A surface made of short stretches of helix and extended loop asks a binder for several kinds of chemistry at once: exposed backbone needs hydrogen-bond partners, nonpolar side chains need cover, and the charges scattered among them need water or a counter-charge. The cell wall synthesis protein Wag31 from Amycolatopsis posed this problem to a 91-residue minibinder.

The target sequence: MSFSTEVEFGNSPIGRRGYAKADVDAFVGRIAKTFAGEDDLTAAEVHHVMFAKPLIGKRGYDEREVDEFLDAVEEELISRTGVRVHRLPTQAADERNPAQQLQDS

The starting design: GPPYVNSAVYYDPKTGYFTIDIDAGDDDKVYFYNNFILDDKNYKISGSVDVKNETFTITVDVDGVEKTITAKMKVYKKDDKPKVKLLFKIQ

Predicted starting complex, target first:
């Protein structure tokens, strides 16, 4: 079973700008090449990607559809590589943020 | 005043970018704070998000020194809930 990168996105709804189509298309092209072994996108790069807004007067792709696809791509890359996005553990707040300390009295 | 909310910070060593996933819940405006160690340096990240207007502030302090950064914000939906992501890189 192979993950398909052949995807079509609808236009953003009226009142929402969406994502610039050229930016999305270029990134989807990199995704397809990565699954073909011709590029090296990582789950972290997919997690971090942000697209420009379309030019004034142009409709972009529906943000929800693009985001859902990218979530699936991120999970597929994790499945293939075993490498997740590197989360940084938060320090204990009571030593570094006095506003969050609890008073026991 | 706006509430402080939970956040999760992720780092990509390949590109040098950080992302902050901020759980704004149902609030229009929130504050966030996070503190972590990376490469033996103490990072403190704080700021605010205005979800409705899609504006934000962010301050990054590394070992007591405020850093110059570039940052972008994205508001998106996951499981039918609004989520906020900030992407930043130290210059």
């Amino acid at each position: 079973m192979s993950f398909s990168t052949e995807v079509e996105f609808g236009n953003s709804p009226i009142g929402r700008r969406g994502y610039a189509k050229a930016d999305v298309d270029a990134f989807v092209g990199r995704i397809a090449k990565t699954f073909a072994g011709e590029d090296d996108l990582t789950a972290a790069e997919v997690h971090h990607v942000m697209f420009a807004k379309p030019l004034i007067g142009k409709r972009g792709y529906d943000e929800r559809e693009v985001d859902e696809f990218l979530d699936a791509v991120e999970e597929e890359l994790i499945s293939r590589t075993g490498v997740r996005v590197h989360r940084l553990p938060t320090q204990a707040a009571d030593e570094r943020n006095p506003a969050q300390q609890l008073q026991d009295s | 005043g706006p509430p402080y909310v939970n956040s999760a910070v992720y780092y990509d060593p390949k590109t040098g970018y950080f992302t902050i996933d901020i759980d704004a819940g149902d609030d229009d405006k929130v504050y966030f704070y996070n503190n972590f160690i990376l490469d033996d340096k103490n990072y403190k990240i704080s700021g605010s998000v205005d979800v409705k207007n899609e504006t934000f502030t962010i301050t990054v302090d590394v070992d007591g020194v405020e850093k110059t950064i570039t940052a972008k914000m994205k508001v998106y939906k996951k499981d039918d809930k609004p989520k906020v992501k900030l992407l930043f890189k130290i210059q």

All structures here were predicted by computer, and all outcomes were calculated from their interfaces rather than measured.

In the starting model, the binder's first and third strands made backbone hydrogen bonds with a target loop running from His86 to Gln91. Other binder residues met the helical stretch from Ala44 to His48 and the nearby Met50. Each round altered the working design, the best sequence up to that point, and substitutions were carried forward only if they improved on it.

Round 1 placed F18D in the second strand and gave a far poorer predicted binder. The binder's Phe18 had rested against Leu88 of the target loop, and with aspartate there the complex could no longer be modelled reliably. A short carboxylate offers a leucine little nonpolar surface and is costly to remove from water, which probably spoiled this contact and may also have unsettled the binder's fold.

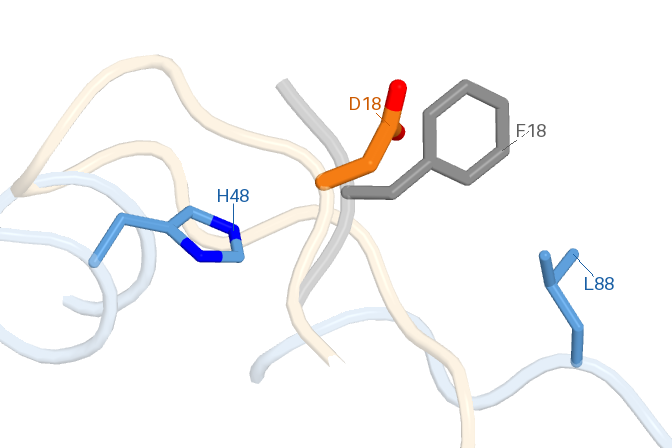
F18D laid onto the earlier pose near target His48 and Leu88, with the old side chain gray, the new one orange and target residues blue. The close-ups each come from a single predicted structure, whose polar contacts are dashed; the text goes by what most predictions agree on, which may be fewer bonds.

In round 2, M73I in the sixth strand made a better predicted binder, which became the working design. Methionine and isoleucine alike only grazed the target's Met50, and the contact changes lay elsewhere. The binder's Asp12 gained a hydrogen bond to target His48, its Tyr17 settled against the same histidine, and its Thr19 shifted from His48 to His47. Beta-branched isoleucine suits a strand, so the benefit may have come indirectly through the sheet.

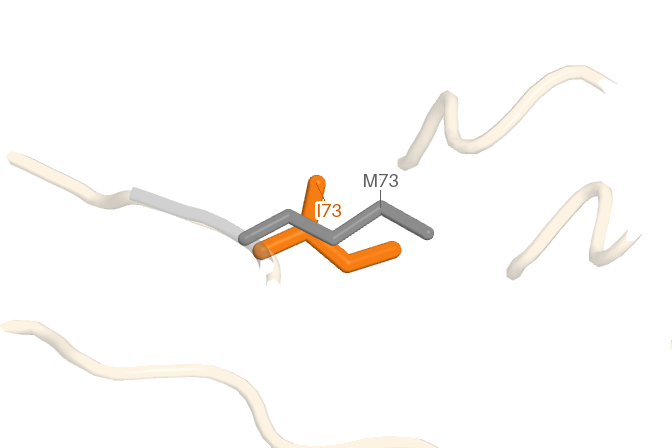
M73I, with no target residue near enough to be drawn.

The neighboring substitution K72Y, in round 3, produced a much poorer predicted binder. The binder's Lys72 had lain against target Met50, whereas the tyrosine variant found no dependable placement on the target. Lysine can lend its flexible methylene chain to a methionine while keeping its charge in water, and a rigid ring may not have fitted the same space.

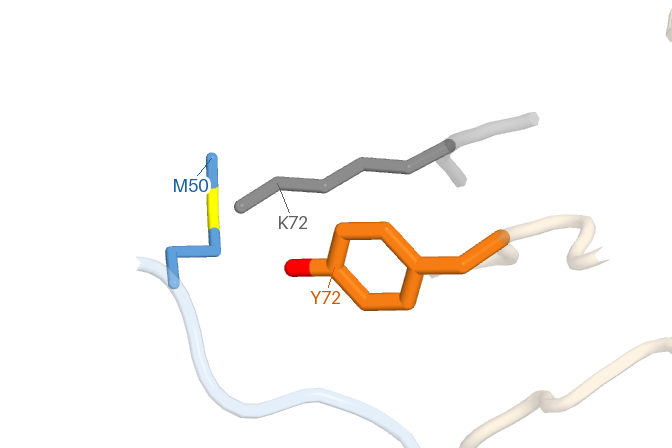
K72Y beside target Met50.

Round 4 introduced Y33P into the third strand, and predicted binding stayed about the same. The binder's Tyr33 had leaned on target Asp94, while proline merely brushed Gln101. The backbone hydrogen bond between binder Tyr11 and target His86 also disappeared. Proline usually disturbs a strand, and the contacts did not explain why it was tolerated. Tyrosine was retained.

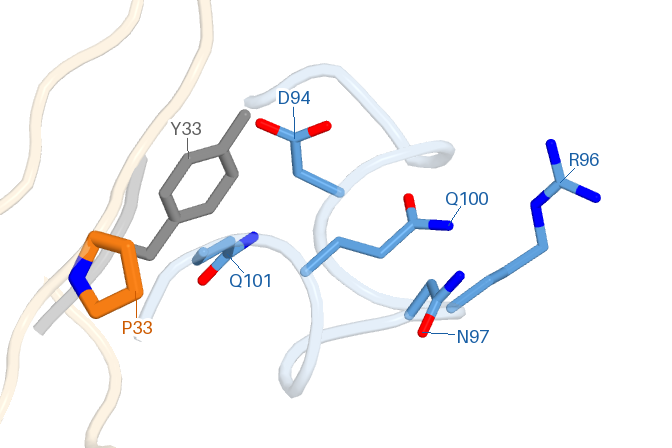
Y33P with target Asp94, Arg96, Asn97, Gln100 and Gln101.

With N35H, on the same strand, round 5 yielded neither a better nor a poorer predicted binder. The binder's Asn35 had paired with target Gln91 through the main chain, a bond that many side chains can support. Histidine preserved it and added some packing against Gln91, and binder Tyr4 reached target Ala99, but these additions apparently counted for little.

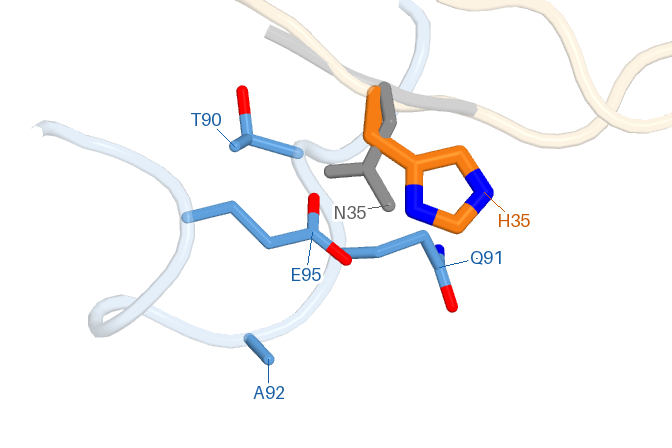
N35H among target Thr90, Gln91, Ala92 and Glu95.

Round 6 tried Y76H in the sixth strand, and the variant was a far poorer predicted binder. The binder's Tyr76 had only skimmed target Asp67, yet histidine left the arrangement of the complex uncertain. So faint a contact did not account for so large a loss. The larger ring may have been supporting the binder's own structure.

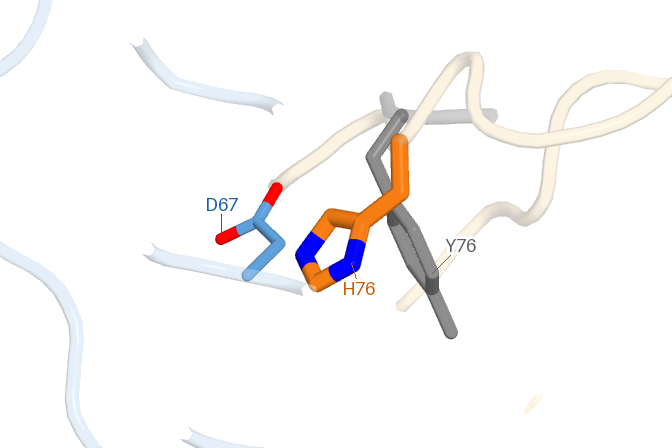
Y76H superimposed on the earlier pose, near target Asp67.

Round 7 combined Y4K/F36M/L87S and also gave a much poorer predicted binder. On the binder, the loop residue Tyr4 had been at the edge of contact with target Arg96 and Asn97, Phe36 of the third strand had covered Leu88, and Leu87 of the seventh had spanned His48 and Met50. No trustworthy complex emerged for the variant. Loss of nonpolar packing was a plausible cause, although no single substitution could be blamed.

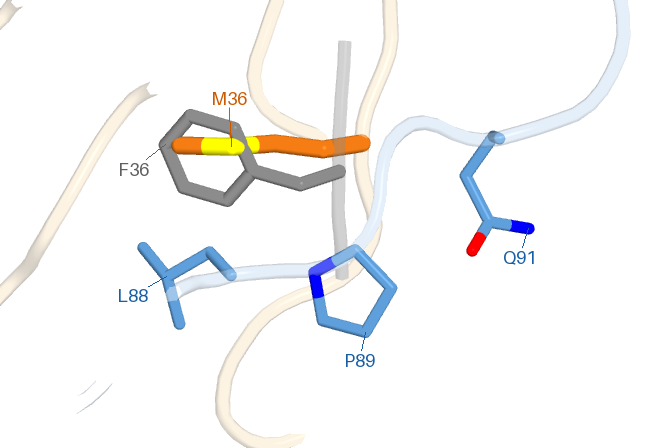
F36M laid onto the earlier pose, with target Leu88, Pro89 and Gln91.

Y17E, in the second strand, gave a better predicted binder in round 8 and was carried forward. The binder's Tyr17 had pressed against target His48, which glutamate scarcely reached. Binder Thr19 moved back from His47 to His48, Lys85 gained a hydrogen bond to the His47 side chain, and Tyr4 met target Ala99. Against this, binder Asp12 lost its hydrogen bond to His48 and Tyr10 its packing with His86. Removing the bulky ring may have let neighboring side chains fit the His47 and His48 pair more comfortably.

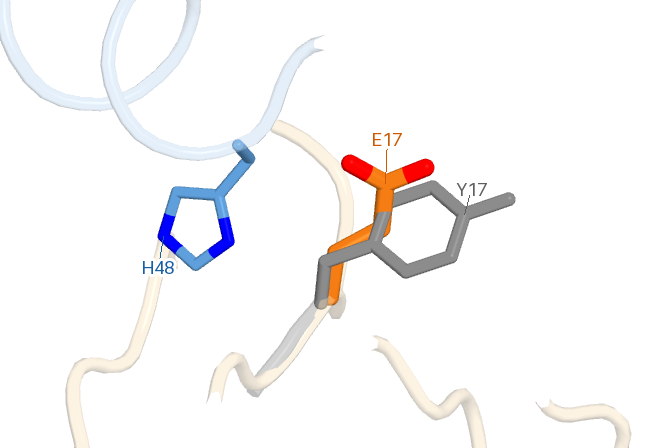
Y17E next to target His48.

In round 9, K85M in the seventh strand made a poorer predicted binder. The binder's Lys85 had hydrogen-bonded to both the backbone and the side chain of target His47 while lying along Met50. Methionine packed against Met50 and His48 but had no donor to replace the ammonium group, and binder Asp12 came close to the like charge of target Glu45. The added nonpolar contact apparently did not repay the lost polar ones.

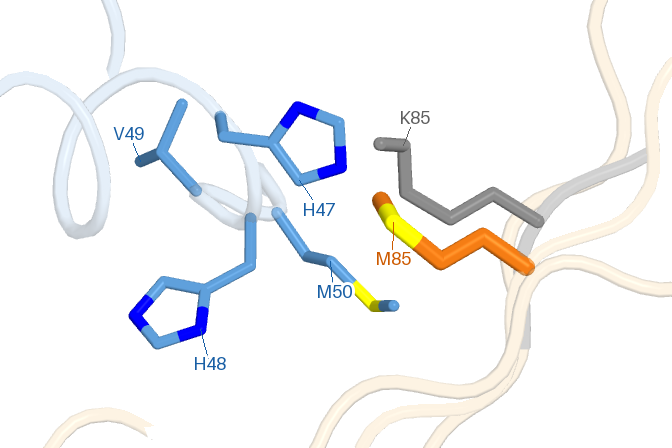
K85M with target His47, His48, Val49 and Met50.

Round 10 trimmed a methyl group from the second strand with T19S, leaving predicted binding essentially unchanged. Like threonine, the binder's Ser19 sat against target His48, and it added a hydrogen bond to that residue. Binder Tyr10 regained target His86, while Asp12 lost its packing with His48. The gains and losses may have cancelled, and threonine stayed.

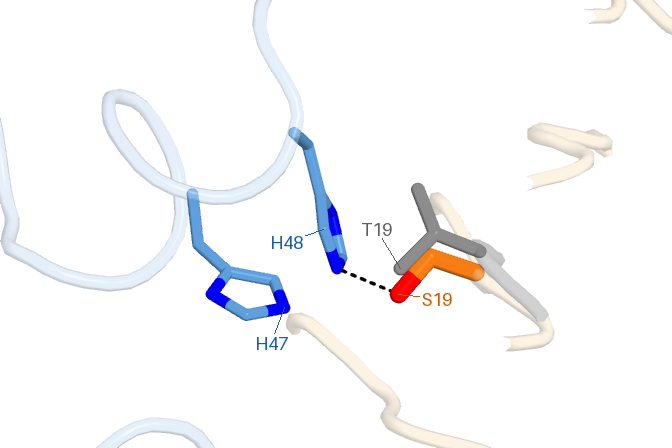
T19S beside target His47 and His48.

I37L, in round 11, gave a comparable predicted binder. Either isomer at this third-strand position lay against target Gln91, although binder Asn35 stopped packing there in the variant. The contact seemed to accept aliphatic bulk without much regard to where the chain branched.

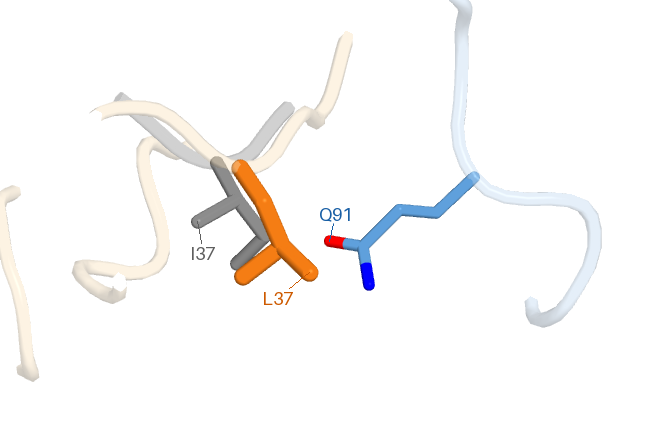
I37L against target Gln91.

Round 12 reversed a charge in the sixth strand with K77E, and the design was no better or poorer as a predicted binder. Neither lysine nor glutamate held a lasting contact with the target, which probably explained the indifference. New packing between binder Tyr33 and target Arg96 brought no evident benefit.

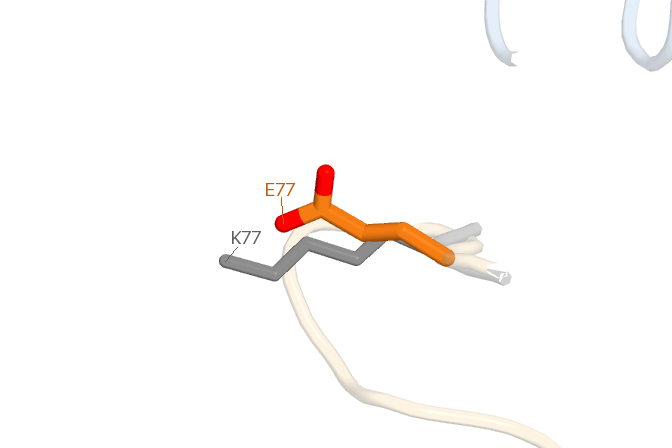
K77E, with no target residue within drawing distance.

After K44Y in the fourth strand, in round 13, predicted binding was again much the same. The binder's Lys44 had stood near the like charge of target Arg96, and tyrosine replaced that repulsion with packing and a hydrogen bond. The local chemistry looked more favorable, but an arginine on a presumably mobile, hydrated loop may have offered little net reward. The substitution was not kept.

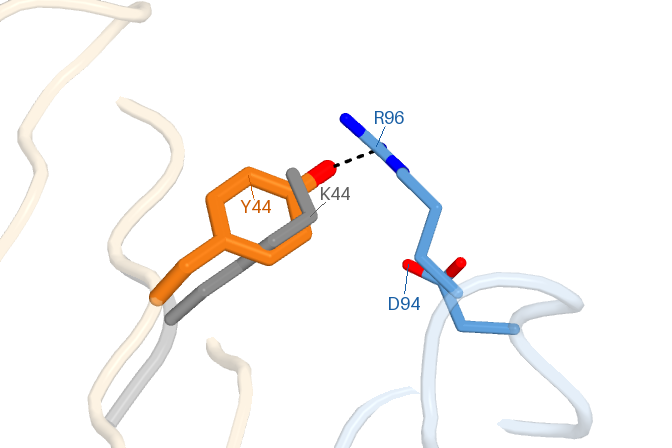
K44Y with target Asp94 and Arg96.

Round 14 brought K14H/D80A/L87F together, and the result was a far poorer predicted binder. From its loop, the binder's Lys14 had formed salt bridges with target Asp40 and Glu45 and a hydrogen bond to the Asp40 backbone. Binder Asp80, in another loop, had no persistent partner, while Leu87 had fitted against target His48 and Met50. The variant could not be positioned with any certainty. A shorter, mostly neutral histidine might have abandoned the acids, or phenylalanine might have crowded its site, but the effects were inseparable.

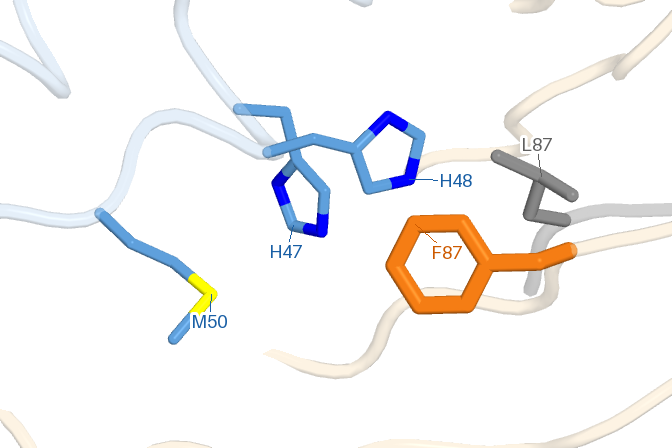
L87F near target His47, His48 and Met50.

Round 15 applied Y10F/Y11L/N35V across the first and third strands, giving a better predicted binder and a new working design. The binder's Phe10 kept the tyrosine's contacts with target His47, Val85 and Arg87. Binder Leu11 and Val35 preserved their main-chain pairing with His86 and Gln91, respectively, while giving up packing against Leu88 and Gln91.

Meanwhile the backbones of binder Phe10, Asp12 and Glu17 all acquired hydrogen bonds to target His48. Binder Val9 came against Leu88, and Asn34 lost its hydrogen bond to target Thr90. Closer seating of His48 against the binder's main chain was a likely source of the gain, though this round alone could not assign it to one substitution.

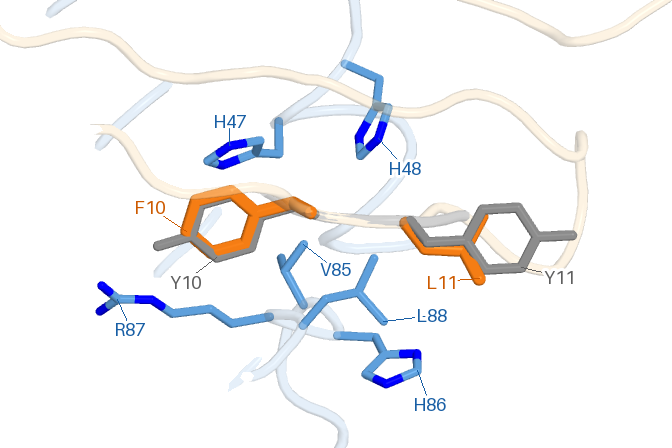
Y10F/Y11L with target His47, His48 and the stretch from Val85 to Leu88.

L86Y, in the seventh strand, made a much poorer predicted binder in round 16. Both leucine and tyrosine made only glancing contact with target Met50. Farther away, however, binder Phe10 and Asp12 lost their backbone hydrogen bonds to target His48, and Lys14 lost its bond to the Asp40 backbone. The larger, more polar side chain may have distorted the binder enough to misalign those groups.

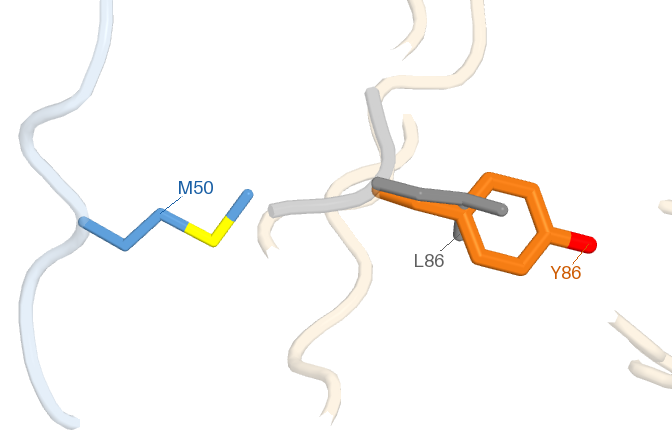
L86Y near target Met50.

In round 17, the loop substitution K14W gave a far poorer predicted binder. The binder's Lys14 had engaged target Asp40 and Glu45 despite the nearby positive charge of Arg30. Tryptophan made no consistent contact, the binder shifted on the target, and its Asp12 left target Ala44. This single substitution suggested that the acidic patch favored a long, flexible cation, a reading consistent with the earlier combination containing K14H.

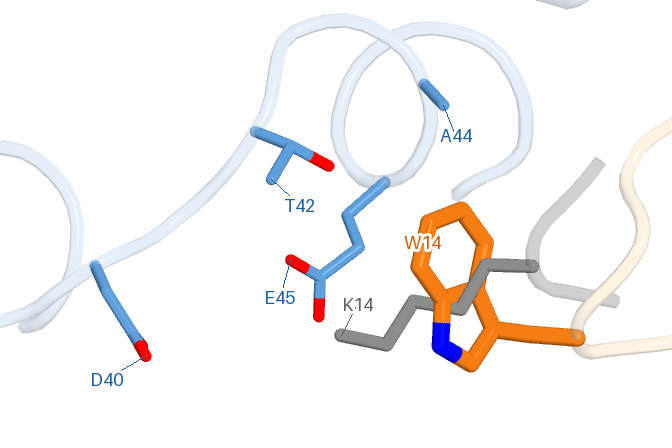
K14W with target Asp40, Thr42, Ala44 and Glu45.

A much poorer predicted binder came from F36W/K85R/L86P in round 18. The binder's Phe36 had covered target Leu88 and Thr90, its Lys85 had bonded to His47 and lain along Met50, and its Leu86 had just reached Met50. The variant had no well-defined bound arrangement. Proline could have disrupted the seventh strand by removing a backbone donor, and tryptophan or arginine could have overfilled their sites, but their shares remained unknown.

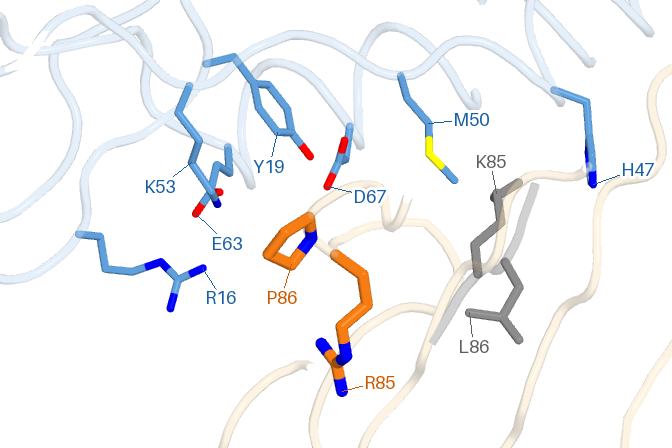
K85R/L86P laid onto the earlier pose, with target residues including Tyr19, His47, Met50 and Asp67.

Round 19 restored the original first-strand residue with L11Y, and the variant was a poorer predicted binder. The binder's Tyr11 kept the main-chain bond to target His86 and recovered its packing with Leu88, and Lys72 met target Met50. Yet the backbones of binder Phe10, Asp12 and Glu17 all lost their hydrogen bonds to target His48. The reversal isolated Leu11 as a contributor to the gain in round 15, probably because the smaller side chain let the sheet settle around His48.

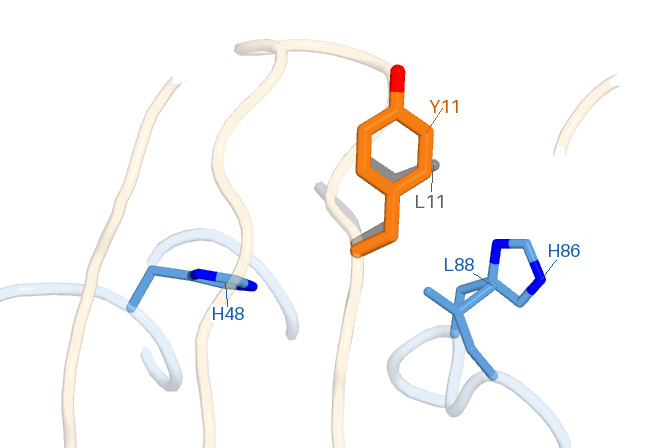
L11Y with target His48, His86 and Leu88.

The best design overall was therefore the one from round 15, carrying Y10F/Y11L/Y17E/N35V/M73I. It was a far better predicted binder than the starting design, and its interface was modelled with confidence.

The final sequence: GPPYVNSAVFLDPKTGEFTIDIDAGDDDKVYFYNVFILDDKNYKISGSVDVKNETFTITVDVDGVEKTITAKIKVYKKDDKPKVKLLFKIQ

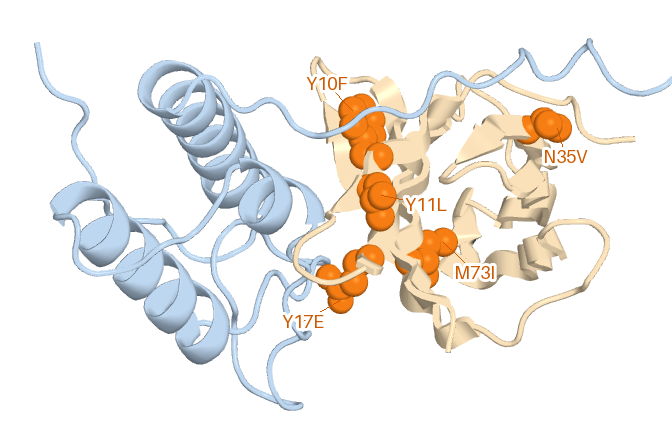
The whole final complex, with the target pale blue, the binder pale orange and side chains that differ from the start as orange spheres.

Taken together, the predictions favored a binder that paired its backbone with the target loop, through Val9, Leu11 and Val35, and supplied nonpolar cover alongside it. The binder's Phe18 and Phe36 sheltered target Leu88, and its Phe10 lay against target His47, Val85 and Arg87. Target His48 was best served by main-chain hydrogen bonds, with leucine at binder position 11 and glutamate at 17 both preferred to tyrosine. The binder's Leu87 provided aliphatic contact with His48 and Met50, and isoleucine was favored over methionine at position 73.

The polar sites favored lysine, at binder position 14 for target Asp40 and Glu45 and at position 85 for His47. The binder's Lys74 and Lys78 also formed salt bridges with target Asp67 and Asp71, though neither was varied. The single substitutions tried at binder positions 19, 33, 35, 37, 44 and 77 made little difference. The predictions disfavored an acid in place of Phe18, neutral replacements for Lys14 or Lys85, tyrosine at 72 or 86, and histidine at 76, even though positions 76 and 86 hardly met the target at all.